# Antibody contacts on a plant SNF2 N-terminal domain protein

The target was an SNF2 N-terminal domain-containing protein from green plants, and the sequence used may represent a single domain. The site comprised a short strand with neighbouring helices and loops, and presented a mixture of charged and hydrophobic side chains.

Target sequence: MGLGKTLQTISLVGYLHEFRGIKGPHMVVAPKSTLKNWMNDIQHFCPILRAVKFLGNPEERKYIREELLVVGKFDVCVTSFEMAIK

The binder was an antibody Fv, with this starting sequence: VH: QVQLVQSGAEVKKPGSSVKVSCKASGYSSSNLDINWVRQAPGQGLEWIGQIDAEDGEINYNAKFQGRVTITVDKSTTTAYMELSSLRSEDTAVYFCAGTSTQVTYPGEVYWGQGTTVTVSS VL: DIQMTQSPSSLSASVGDRVTITCKASQDIRKFLAWYQQKPGKAPKFLIYYATFKEWGVPDRFSGSGSGTDFTLTISSLQPEDFATYFCQQHYDDSWTFGQGTKLEIK

Structure prediction before any mutation:
Amino acid sequence: MGLGKTLQTISLVGYLHEFRGIKGPHMVVAPKSTLKNWMNDIQHFCPILRAVKFLGNPEERKYIREELLVVGKFDVCVTSFEMAIK
Amino acid sequence: QVQLVQSGAEVKKPGSSVKVSCKASGYSSSNLDINWVRQAPGQGLEWIGQIDAEDGEINYNAKFQGRVTITVDKSTTTAYMELSSLRSEDTAVYFCAGTSTQVTYPGEVYWGQGTTVTVSS
Amino acid sequence: DIQMTQSPSSLSASVGDRVTITCKASQDIRKFLAWYQQKPGKAPKFLIYYATFKEWGVPDRFSGSGSGTDFTLTISSLQPEDFATYFCQQHYDDSWTFGQGTKLEIK
């Protein structure tokens, strides 16, 4: 099976989640332009992983922190390098 | 919280067109894929199509292909669904439904209040 | 086109009863199935996604199960506010298909 780097990462995180009990939360840091593709690939190839895209203006980031990045409600946070320092 | 507010009820004659609007407001309102669903009186739910919030890609239910146009105005965060060549069986409540692009699960699903469209001679 | 068939089409039950509603897909949709509740004159309310996961704020008495072609929504102890119509919905192939609905009425 030939996999890209995205699929290799998704496979590893899914494996840790399902077979080793390491449920995260995990963070994926990638270029801003690739975040949509990361979300789509997770949904398509490992839908058991609940991913949250952390990207937006200060108000949107506040909402994501308070309502979406809740312990037990997500498995993976997908974000850009700029947003990761938050 | 995100709210979806739809345009008011419409009464139309057969053969005409109707355009329903769905304005999104609140946090993350620009990060919603918008789906259109209708429900005829006493009937179930029927999916019409979706527009992707980020790239504008549209998927239509084949049943409506050629009669429906879905668009979005990003500056006003308003989606539109236009159905042409109306028939009496198009009488229904039309809903917009927003699904968050910020998550891979549908935990952020928001529904408009519905727009009643009546097609009668 | 994927067809979704619900059963029963209607059901009468009393407060406190255990209720089971089933949904059958015309092909394998893995677990890409959702359940909705709809009250008269209202938009549908999202309950269950990915066949088994409850939406935030949905009471513990609601549960979903199944995969492949056969799916079940269970309400373990029916409450007065649960009388509504319930729909399943597939989202396996970039489209949505709903079951015809199950009307749950008070006895």
């Amino acid at each position: 099976m030939g996999l890209g780097k995205t699929l290799q990462t998704i496979s590893l995180v899914g494996y840790l989640h399902e077979f080793r009990g390491i449920k995260g939360p995990h963070m994926v840091v990638a270029p801003k332009s690739t975040l949509k593709n990361w979300m789509n690939d997770i949904q398509h190839f490992c839908p058991i992983l609940r991913a949250v895209k952390f990207l937006g203006n200060p108000e949107e980031r506040k909402y994501i922190r308070e309502e979406l990045l809740v312990v037990g409600k997500f498995d993976v946070c997908v974000t850009s390098f700029e947003m990761a320092i938050k | 919280q995100v709210q979806l507010v739809q345009s008011g009820a419409e009464v139309k004659k057969p053969g005409s067109s109707v355009k329903v609007s769905c304005k999104a407001s609140g946090y993350s309102s620009s990060n919603l894929d918008i789906n259109w669903v209708r429900q005829a009186p006493g009937q179930g739910l029927e999916w019409i199509g979706q527009i992707d919030a980020e790239d504008g890609e549209i998927n239509y239910n084949a049943k409506f292909q050629g009669r429906v146009t879905i668009t979005v105005d990003k500056s006003t965060t308003t989606a539109y669904m236009e159905l042409s060549s109306l028939r009496s069986e198009d009488t229904a409540v039309y809903f917009c439904a927003g699904t968050s692009t910020q998550v891979t699960y549908p935990g952020e699903v928001y529904w408009g209040q519905g727009t009643t469209v009546t097609v009668s001679s | 086109d994927i067809q979704m068939t619900q059963s029963p089409s209607s059901l009468s039950a009393s407060v406190g009863d255990r209720v089971t509603i089933t949904c059958k897909a015309s092909q394998d949709i893995r677990k890409f199935l959702a359940w909705y509740q709809q009250k008269p004159g209202k938009a549908p309310k999202f309950l269950i996604y990915y066949a088994t996961f409850k939406e935030w704020g949905v009471p513990d008495r609601f549960s979903g199960s199944g995969s492949g072609t056969d799916f079940t929504l269970t309400i373990s102890s029916l409450q007065p506010e649960d009388f509504a119509t319930y729909f399943c919905q597939q989202h396996y192939d970039d489209s949505w298909t709903f079951g015809q609905g199950t009307k749950l009425e008070i006895k």

Residues are numbered sequentially along each chain, not by an antibody convention. All structures were computed rather than measured, so every effect on binding is a prediction. Each trial was built on and compared with the incumbent, the best design up to that point.

## The heavy-chain loops and light-chain framework

In trial 1, modeling suggested that the binder lost affinity upon swapping heavy-chain asparagine 31 to aspartate and light-chain tyrosine 49 to valine. The first swap added a negative charge to CDR-H1, and the second removed an aromatic ring from the framework. Neither the starting design nor the variant could be placed reliably on the target, so contacts offered no explanation.

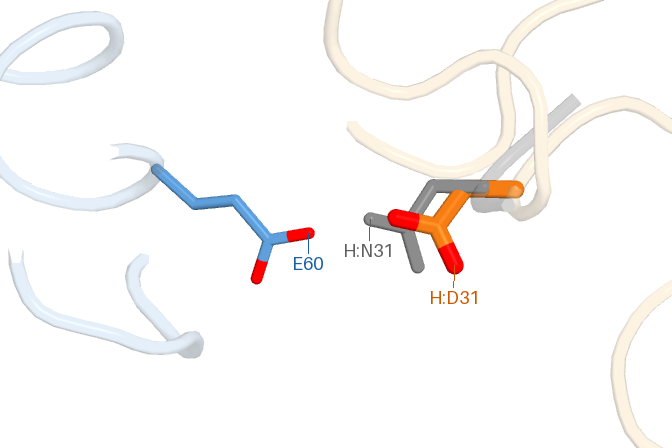
Heavy-chain asparagine 31 to aspartate is shown with target Glu60, with the old side chain in gray, the new in orange and the target residue in blue. Here and below, any dashes link polar atoms that lie close in one sampled model; the text follows the consensus of the predictions, so the two can differ.

Trial 2, heavy-chain tyrosine 27 to threonine with threonine 104 to isoleucine, was predicted to be an affinity-reducing change. CDR-H1 gave up a ring, and CDR-H3 traded a hydroxyl for hydrocarbon. The binding mode was again uncertain, and the starting design remained the incumbent.

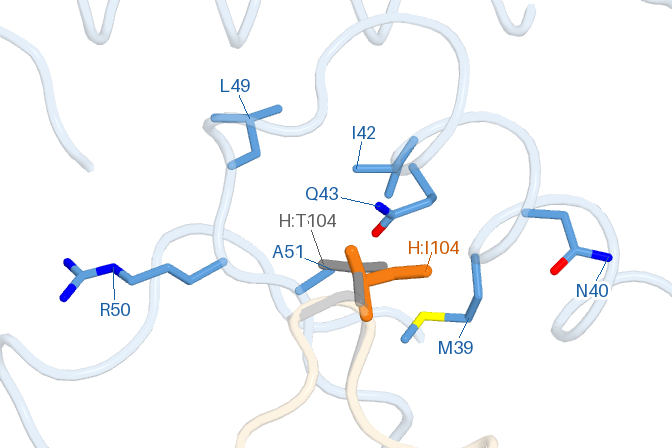
Heavy-chain threonine 104 to isoleucine is shown with target Met39, Ile42, Gln43, Leu49 and Ala51.

Once heavy-chain asparagine 31 to phenylalanine and glutamine 102 to leucine were in the sequence, in trial 3, predicted affinity was higher. A credible binding mode emerged, in which heavy-chain Phe31 lay against target Leu55 and Glu60. Heavy-chain Leu102 rested on target Ile64 and Leu68 and formed a backbone-to-backbone hydrogen bond with target Lys53. Hydrophobic side chains probably covered this largely nonpolar surface better than the amides had, although their contributions could not be separated. Both swaps were carried forward.

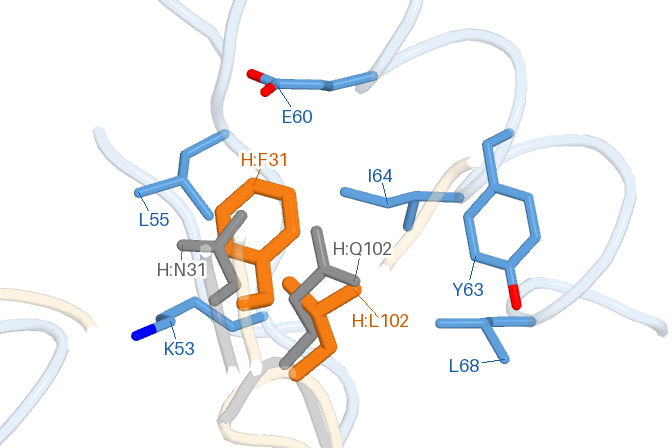
Heavy-chain glutamine 102 to leucine and asparagine 31 to phenylalanine are shown with target Lys53, Leu55, Glu60, Ile64 and Leu68.

## The target strand and the surface around Tyr63

In trial 4, swapping heavy-chain serine 30 to tyrosine and threonine 104 to histidine seemed to leave modeled affinity far lower. In the incumbent, heavy-chain Ser30 hydrogen-bonded to target Glu60. Heavy-chain Thr104 nestled among target Met39, Ile42, Gln43 and Ala51, bonding through its hydroxyl to the target backbone at Leu49 and Ala51, and through its own backbone to that of Ala51. The variant had no dependable placement. Rings may have been too bulky for one or both of these small hydroxyl-bearing positions, and neither swap was kept.

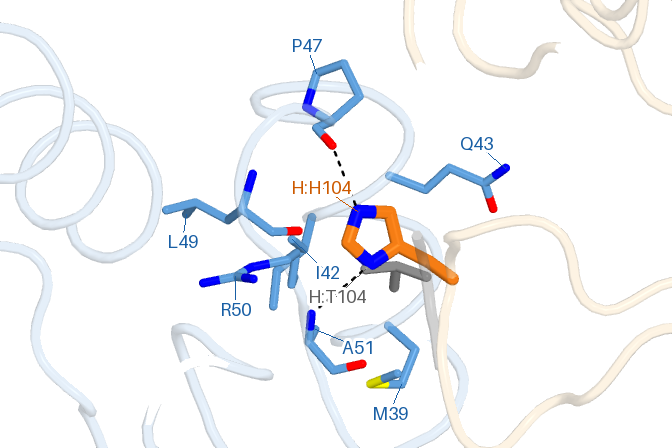
Heavy-chain threonine 104 to histidine is shown with target Met39, Ile42, Gln43, Leu49 and Ala51.

Modeling of trial 5 suggested that the binder roughly retained its affinity upon swapping heavy-chain serine 28 to leucine and serine 30 to threonine. Heavy-chain Leu28 kept the serine's contact with target Tyr63 and also reached target Glu60, while heavy-chain Thr30 preserved the hydrogen bond to that glutamate. The added contact brought no evident net benefit, and the incumbent stood.

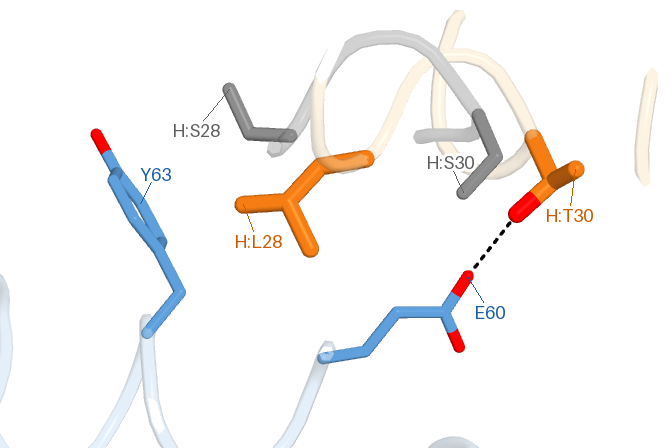
Heavy-chain serine 28 to leucine and serine 30 to threonine are shown with target Glu60 and Tyr63.

Trial 6, heavy-chain leucine 102 to isoleucine with tyrosine 105 to serine, was computed to be affinity-reducing and was not kept. The leucine had covered target Ile64 and Leu68, and the tyrosine had leaned on target Arg50, but the variant's binding mode was unresolved. Isoleucine branches nearer the backbone than leucine and may have fitted less well, though loss of the ring could also have contributed.

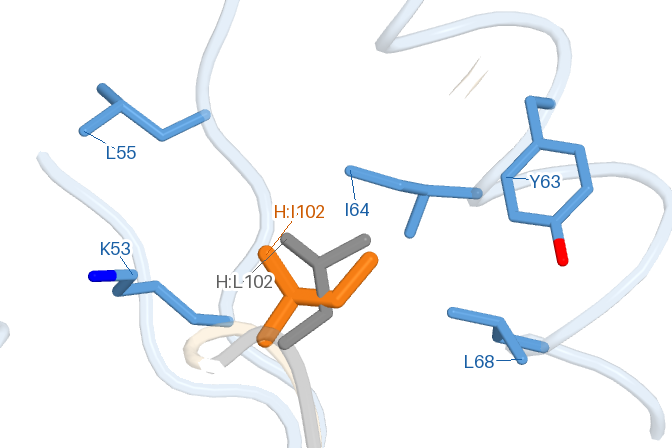
Heavy-chain leucine 102 to isoleucine is shown with target Lys53, Ile64 and Leu68.

With heavy-chain leucine 102 to phenylalanine and tyrosine 105 to leucine in the sequence, in trial 7, expected affinity was much lower. Again no trustworthy complex formed in the model, so the incumbent stood. Both new residues were hydrophobic, which suggested that shape mattered as well as nonpolar character, whether beside target Ile64 and Leu68 or beside target Arg50.

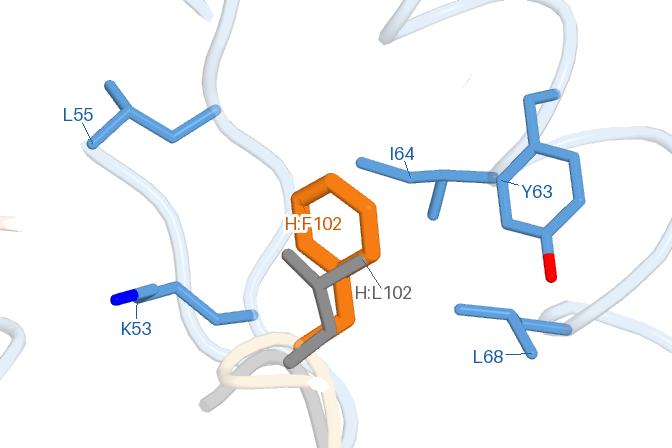
Heavy-chain leucine 102 to phenylalanine is shown with target Lys53, Ile64 and Leu68.

In trial 8, swapping heavy-chain tyrosine 27 to isoleucine and serine 28 to isoleucine appeared to leave predicted affinity far higher. Both original residues had contacted target Tyr63. Both isoleucines did so too, and heavy-chain Ile27 additionally met target Glu59 and Glu60. Compact aliphatic groups plausibly fitted closely against the aromatic ring and the glutamates' methylene groups on this helix. The pair entered the incumbent.

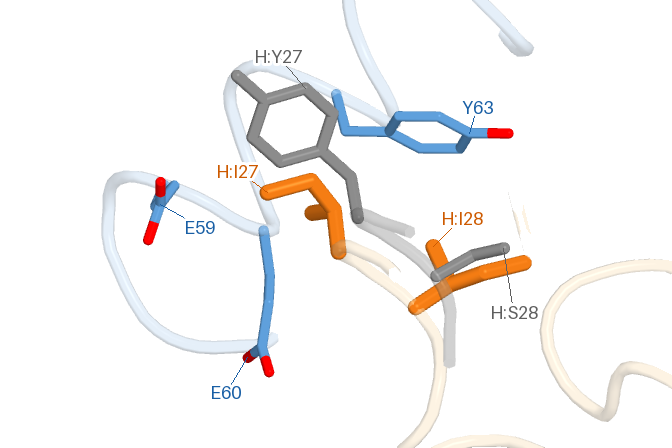
Heavy-chain tyrosine 27 to isoleucine and serine 28 to isoleucine are shown with target Glu59, Glu60 and Tyr63.

## The target surface from Lys36 to Gln43

Modeling of trial 9 indicated a loss of affinity upon swapping heavy-chain aspartate 55 to glutamate and valine 103 to tyrosine. The aspartate had formed a salt bridge with target Lys36, whereas the longer glutamate made no lasting contact, suggesting that reach mattered as well as charge. The tyrosine kept the valine's contact with target Leu68 and added target Val52, but whether it helped or hurt was unclear. Both swaps were discarded.

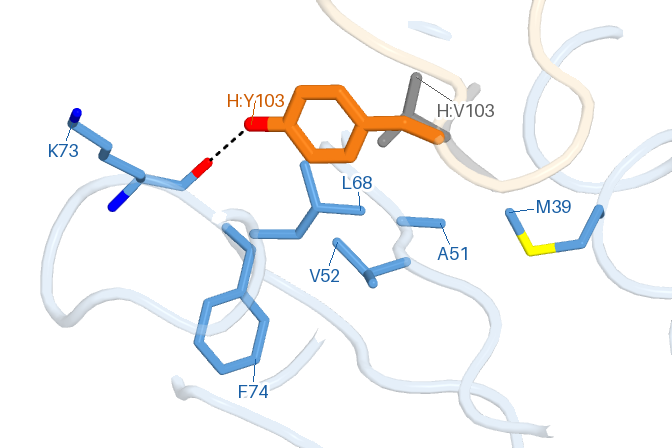
Heavy-chain valine 103 to tyrosine is shown with target Val52, Leu68 and Lys73.

Trial 10, heavy-chain threonine 104 to phenylalanine with glutamate 108 to valine, was a strongly affinity-reducing change in the prediction. Heavy-chain Phe104 lay against target Gln43 and Pro47 but made none of the threonine's hydrogen bonds to target Gln43, Leu49 and Ala51. Heavy-chain Glu108 had only grazed target Leu68, and the valine had no persistent contact. The missing hydrogen bonds were therefore the likelier cause, and the incumbent was unchanged.

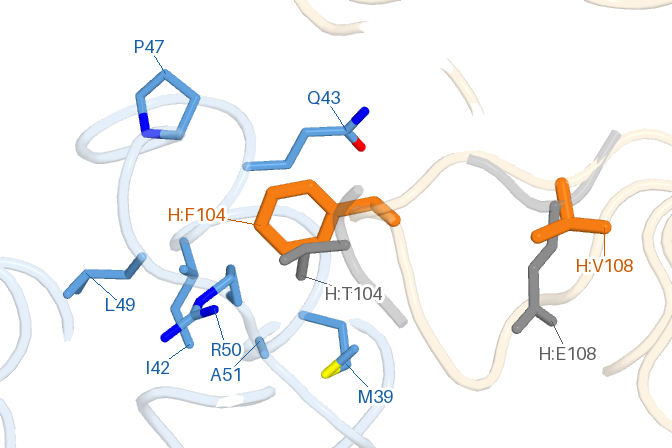
Heavy-chain threonine 104 to phenylalanine and glutamate 108 to valine are shown with target Gln43, Pro47, Leu49 and Ala51.

Once trial 11 had introduced heavy-chain aspartate 33 to tyrosine and alanine 53 to leucine, computed affinity was higher. Neither original residue had engaged the target consistently, nor did the leucine, and the tyrosine only brushed target Lys36 and Asn40. Elsewhere, heavy-chain Glu57 gained a salt bridge with target Lys36, while heavy-chain Ser30 lost its hydrogen bond to target Glu60. Direct contacts explained little, and the benefit may have come from an adjustment of the loops. Both swaps were carried forward.

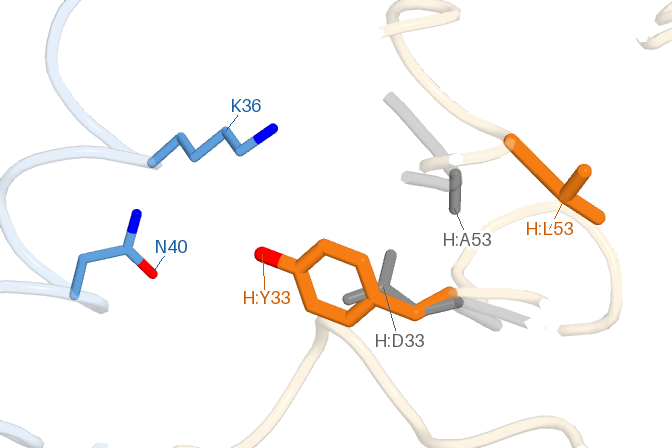
Heavy-chain aspartate 33 to tyrosine and alanine 53 to leucine are shown with target Lys36 and Asn40.

## CDR-H3 and the light-chain loops

In trial 12, swapping heavy-chain serine 100 to isoleucine and light-chain serine 95 to proline seemed to leave predicted affinity lower. Neither position held a stable contact with the target before or after, so the interface did not account for the result. Isoleucine adds bulk and proline restricts the backbone, and either might have altered loop shape. The swaps were dropped.

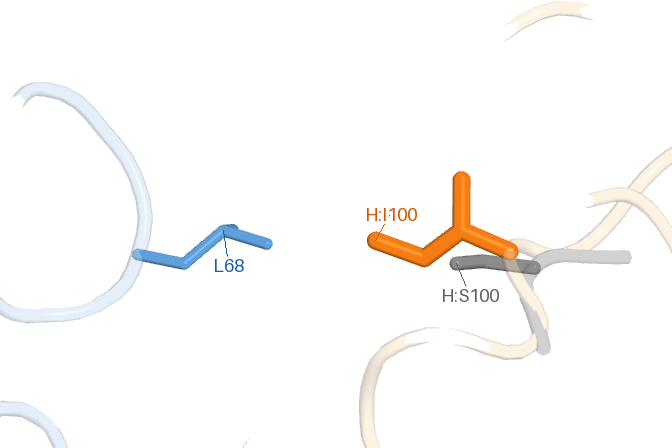
Heavy-chain serine 100 to isoleucine is shown with target Leu68.

Modeling of trial 13 suggested that the binder kept about the same affinity upon swapping heavy-chain tyrosine 105 to glycine and light-chain glutamate 55 to alanine. The ring's contact with target Arg50 disappeared, and the glycine backbone took over the hydrogen bond to target Gln43 from heavy-chain Thr104. Heavy-chain Ser30 regained its bond to target Glu60, and heavy-chain Leu102 settled against target Lys53. The light-chain position made no sustained contact in either form. The tyrosine thus appeared dispensable here, perhaps because other contacts compensated, but the incumbent stayed.

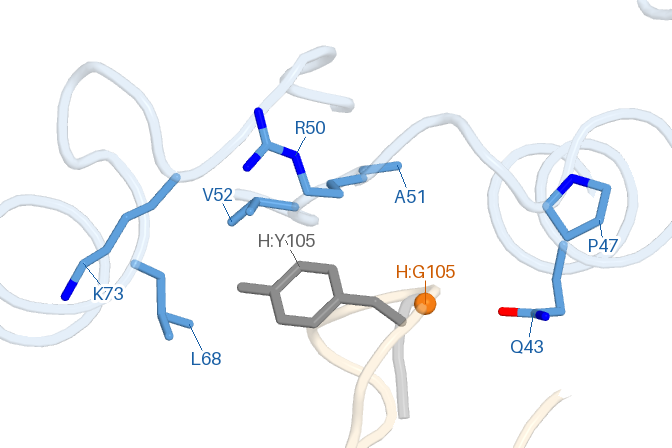
Heavy-chain tyrosine 105 to glycine is shown with target Gln43, Pro47 and Arg50.

## CDR-H1 and the neighbouring heavy-chain loops

Trial 14, heavy-chain isoleucine 28 to alanine with aspartate 52 to glutamate, was modeled as an affinity-reducing change. The alanine still touched target Tyr63 and the glutamate still paired with target Lys36, but heavy-chain Glu54 lost its salt bridge with target Lys53. Thinner coverage of the target tyrosine, or a CDR-H2 loop displaced by the longer acid, could have been responsible. Neither swap was retained.

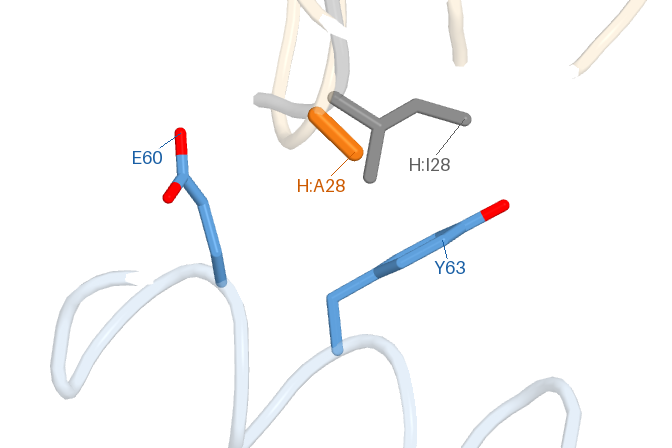
Heavy-chain isoleucine 28 to alanine is shown with target Glu60 and Tyr63.

With heavy-chain phenylalanine 31 to leucine and threonine 104 to tyrosine in place, in trial 15, expected affinity was far lower. The phenylalanine had covered target Leu55 and Glu60, and the threonine had bonded to the target backbone at Leu49 and Ala51. The variant could not be positioned with confidence and was set aside. Every ring tried at heavy-chain position 104 had accompanied a large predicted loss, consistent with a tight polar site, although none was tested alone.

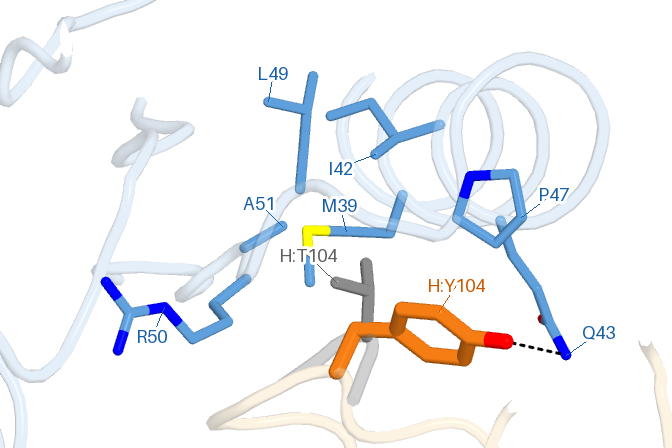
Heavy-chain threonine 104 to tyrosine is shown with target Met39, Ile42, Gln43, Leu49 and Ala51.

In trial 16, swapping heavy-chain isoleucine 27 to tyrosine and tyrosine 105 to asparagine appeared to leave computed affinity much lower. The restored heavy-chain Tyr27 touched target Tyr63 and hydrogen-bonded to the backbone of target Glu59, but lacked the isoleucine's contact with target Glu60. The asparagine did not maintain the contact with target Arg50. The binder also shifted, parting heavy-chain Phe31 from target Leu55 and breaking the bond from the heavy-chain Thr104 backbone to target Gln43. Together with trials 8 and 13, this suggested a preference for isoleucine at heavy-chain position 27, without excluding a cost from the asparagine. The swaps were not kept.

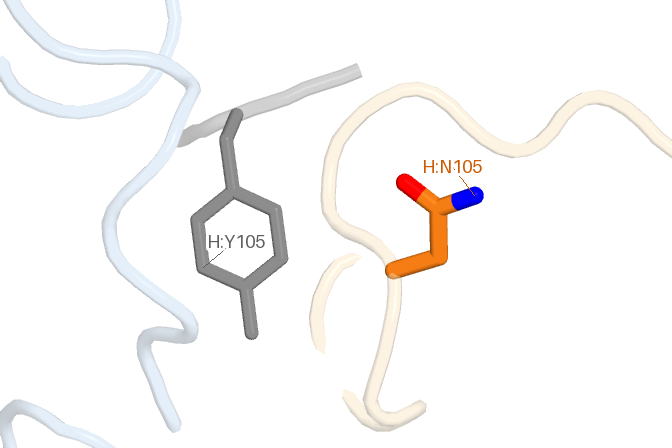
Heavy-chain tyrosine 105 to asparagine is shown with the old binder overlaid on the new pose and no target residue near enough to draw.

## The whole interface

The best design combined the swaps from trials 3, 8 and 11: VH: QVQLVQSGAEVKKPGSSVKVSCKASGIISSFLYINWVRQAPGQGLEWIGQIDLEDGEINYNAKFQGRVTITVDKSTTTAYMELSSLRSEDTAVYFCAGTSTLVTYPGEVYWGQGTTVTVSS VL: DIQMTQSPSSLSASVGDRVTITCKASQDIRKFLAWYQQKPGKAPKFLIYYATFKEWGVPDRFSGSGSGTDFTLTISSLQPEDFATYFCQQHYDDSWTFGQGTKLEIK

Its predicted binding was far better than that of the starting design, and its interface was modeled with moderate confidence. The unchanged light chain also took part. Light-chain Arg30 hydrogen-bonded to the backbone of target His44, light-chain Phe32 met target Gln43 and Pro47, and light-chain Tyr50 rested on the same proline.

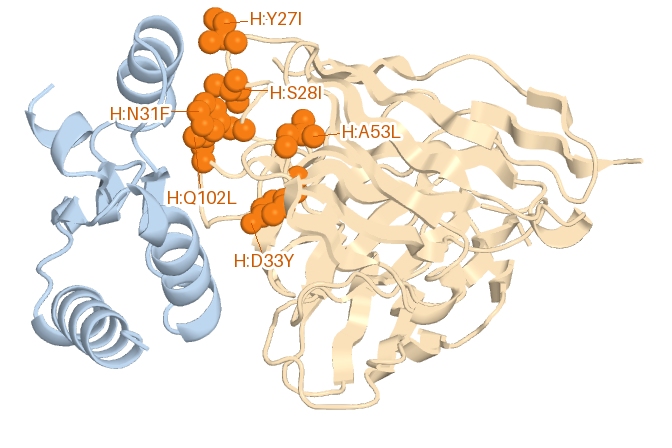
The final complex is shown with the target in pale blue, the binder in pale orange and side chains that differ from the start as orange spheres.

The predictions favored hydrophobic side chains of particular shapes on the target's nonpolar surface: heavy-chain Ile27 and Ile28 at target Tyr63, heavy-chain Phe31 at target Leu55, and heavy-chain Leu102 and Val103 at target Leu68. Beside the target strand they favored heavy-chain Thr104, which was small and could hydrogen-bond to the backbone. Opposite the lysines they favored acids, with heavy-chain Asp52, Asp55 and Glu57 facing target Lys36 and heavy-chain Glu54 facing target Lys53.

Because all swaps came in pairs, each positional preference remained an inference. On that basis, the heavy-chain changes to avoid were replacing Thr104, especially with a ring, reshaping Leu102 to isoleucine or phenylalanine, placing tyrosine at position 27, and lengthening Asp52 or Asp55 to glutamate.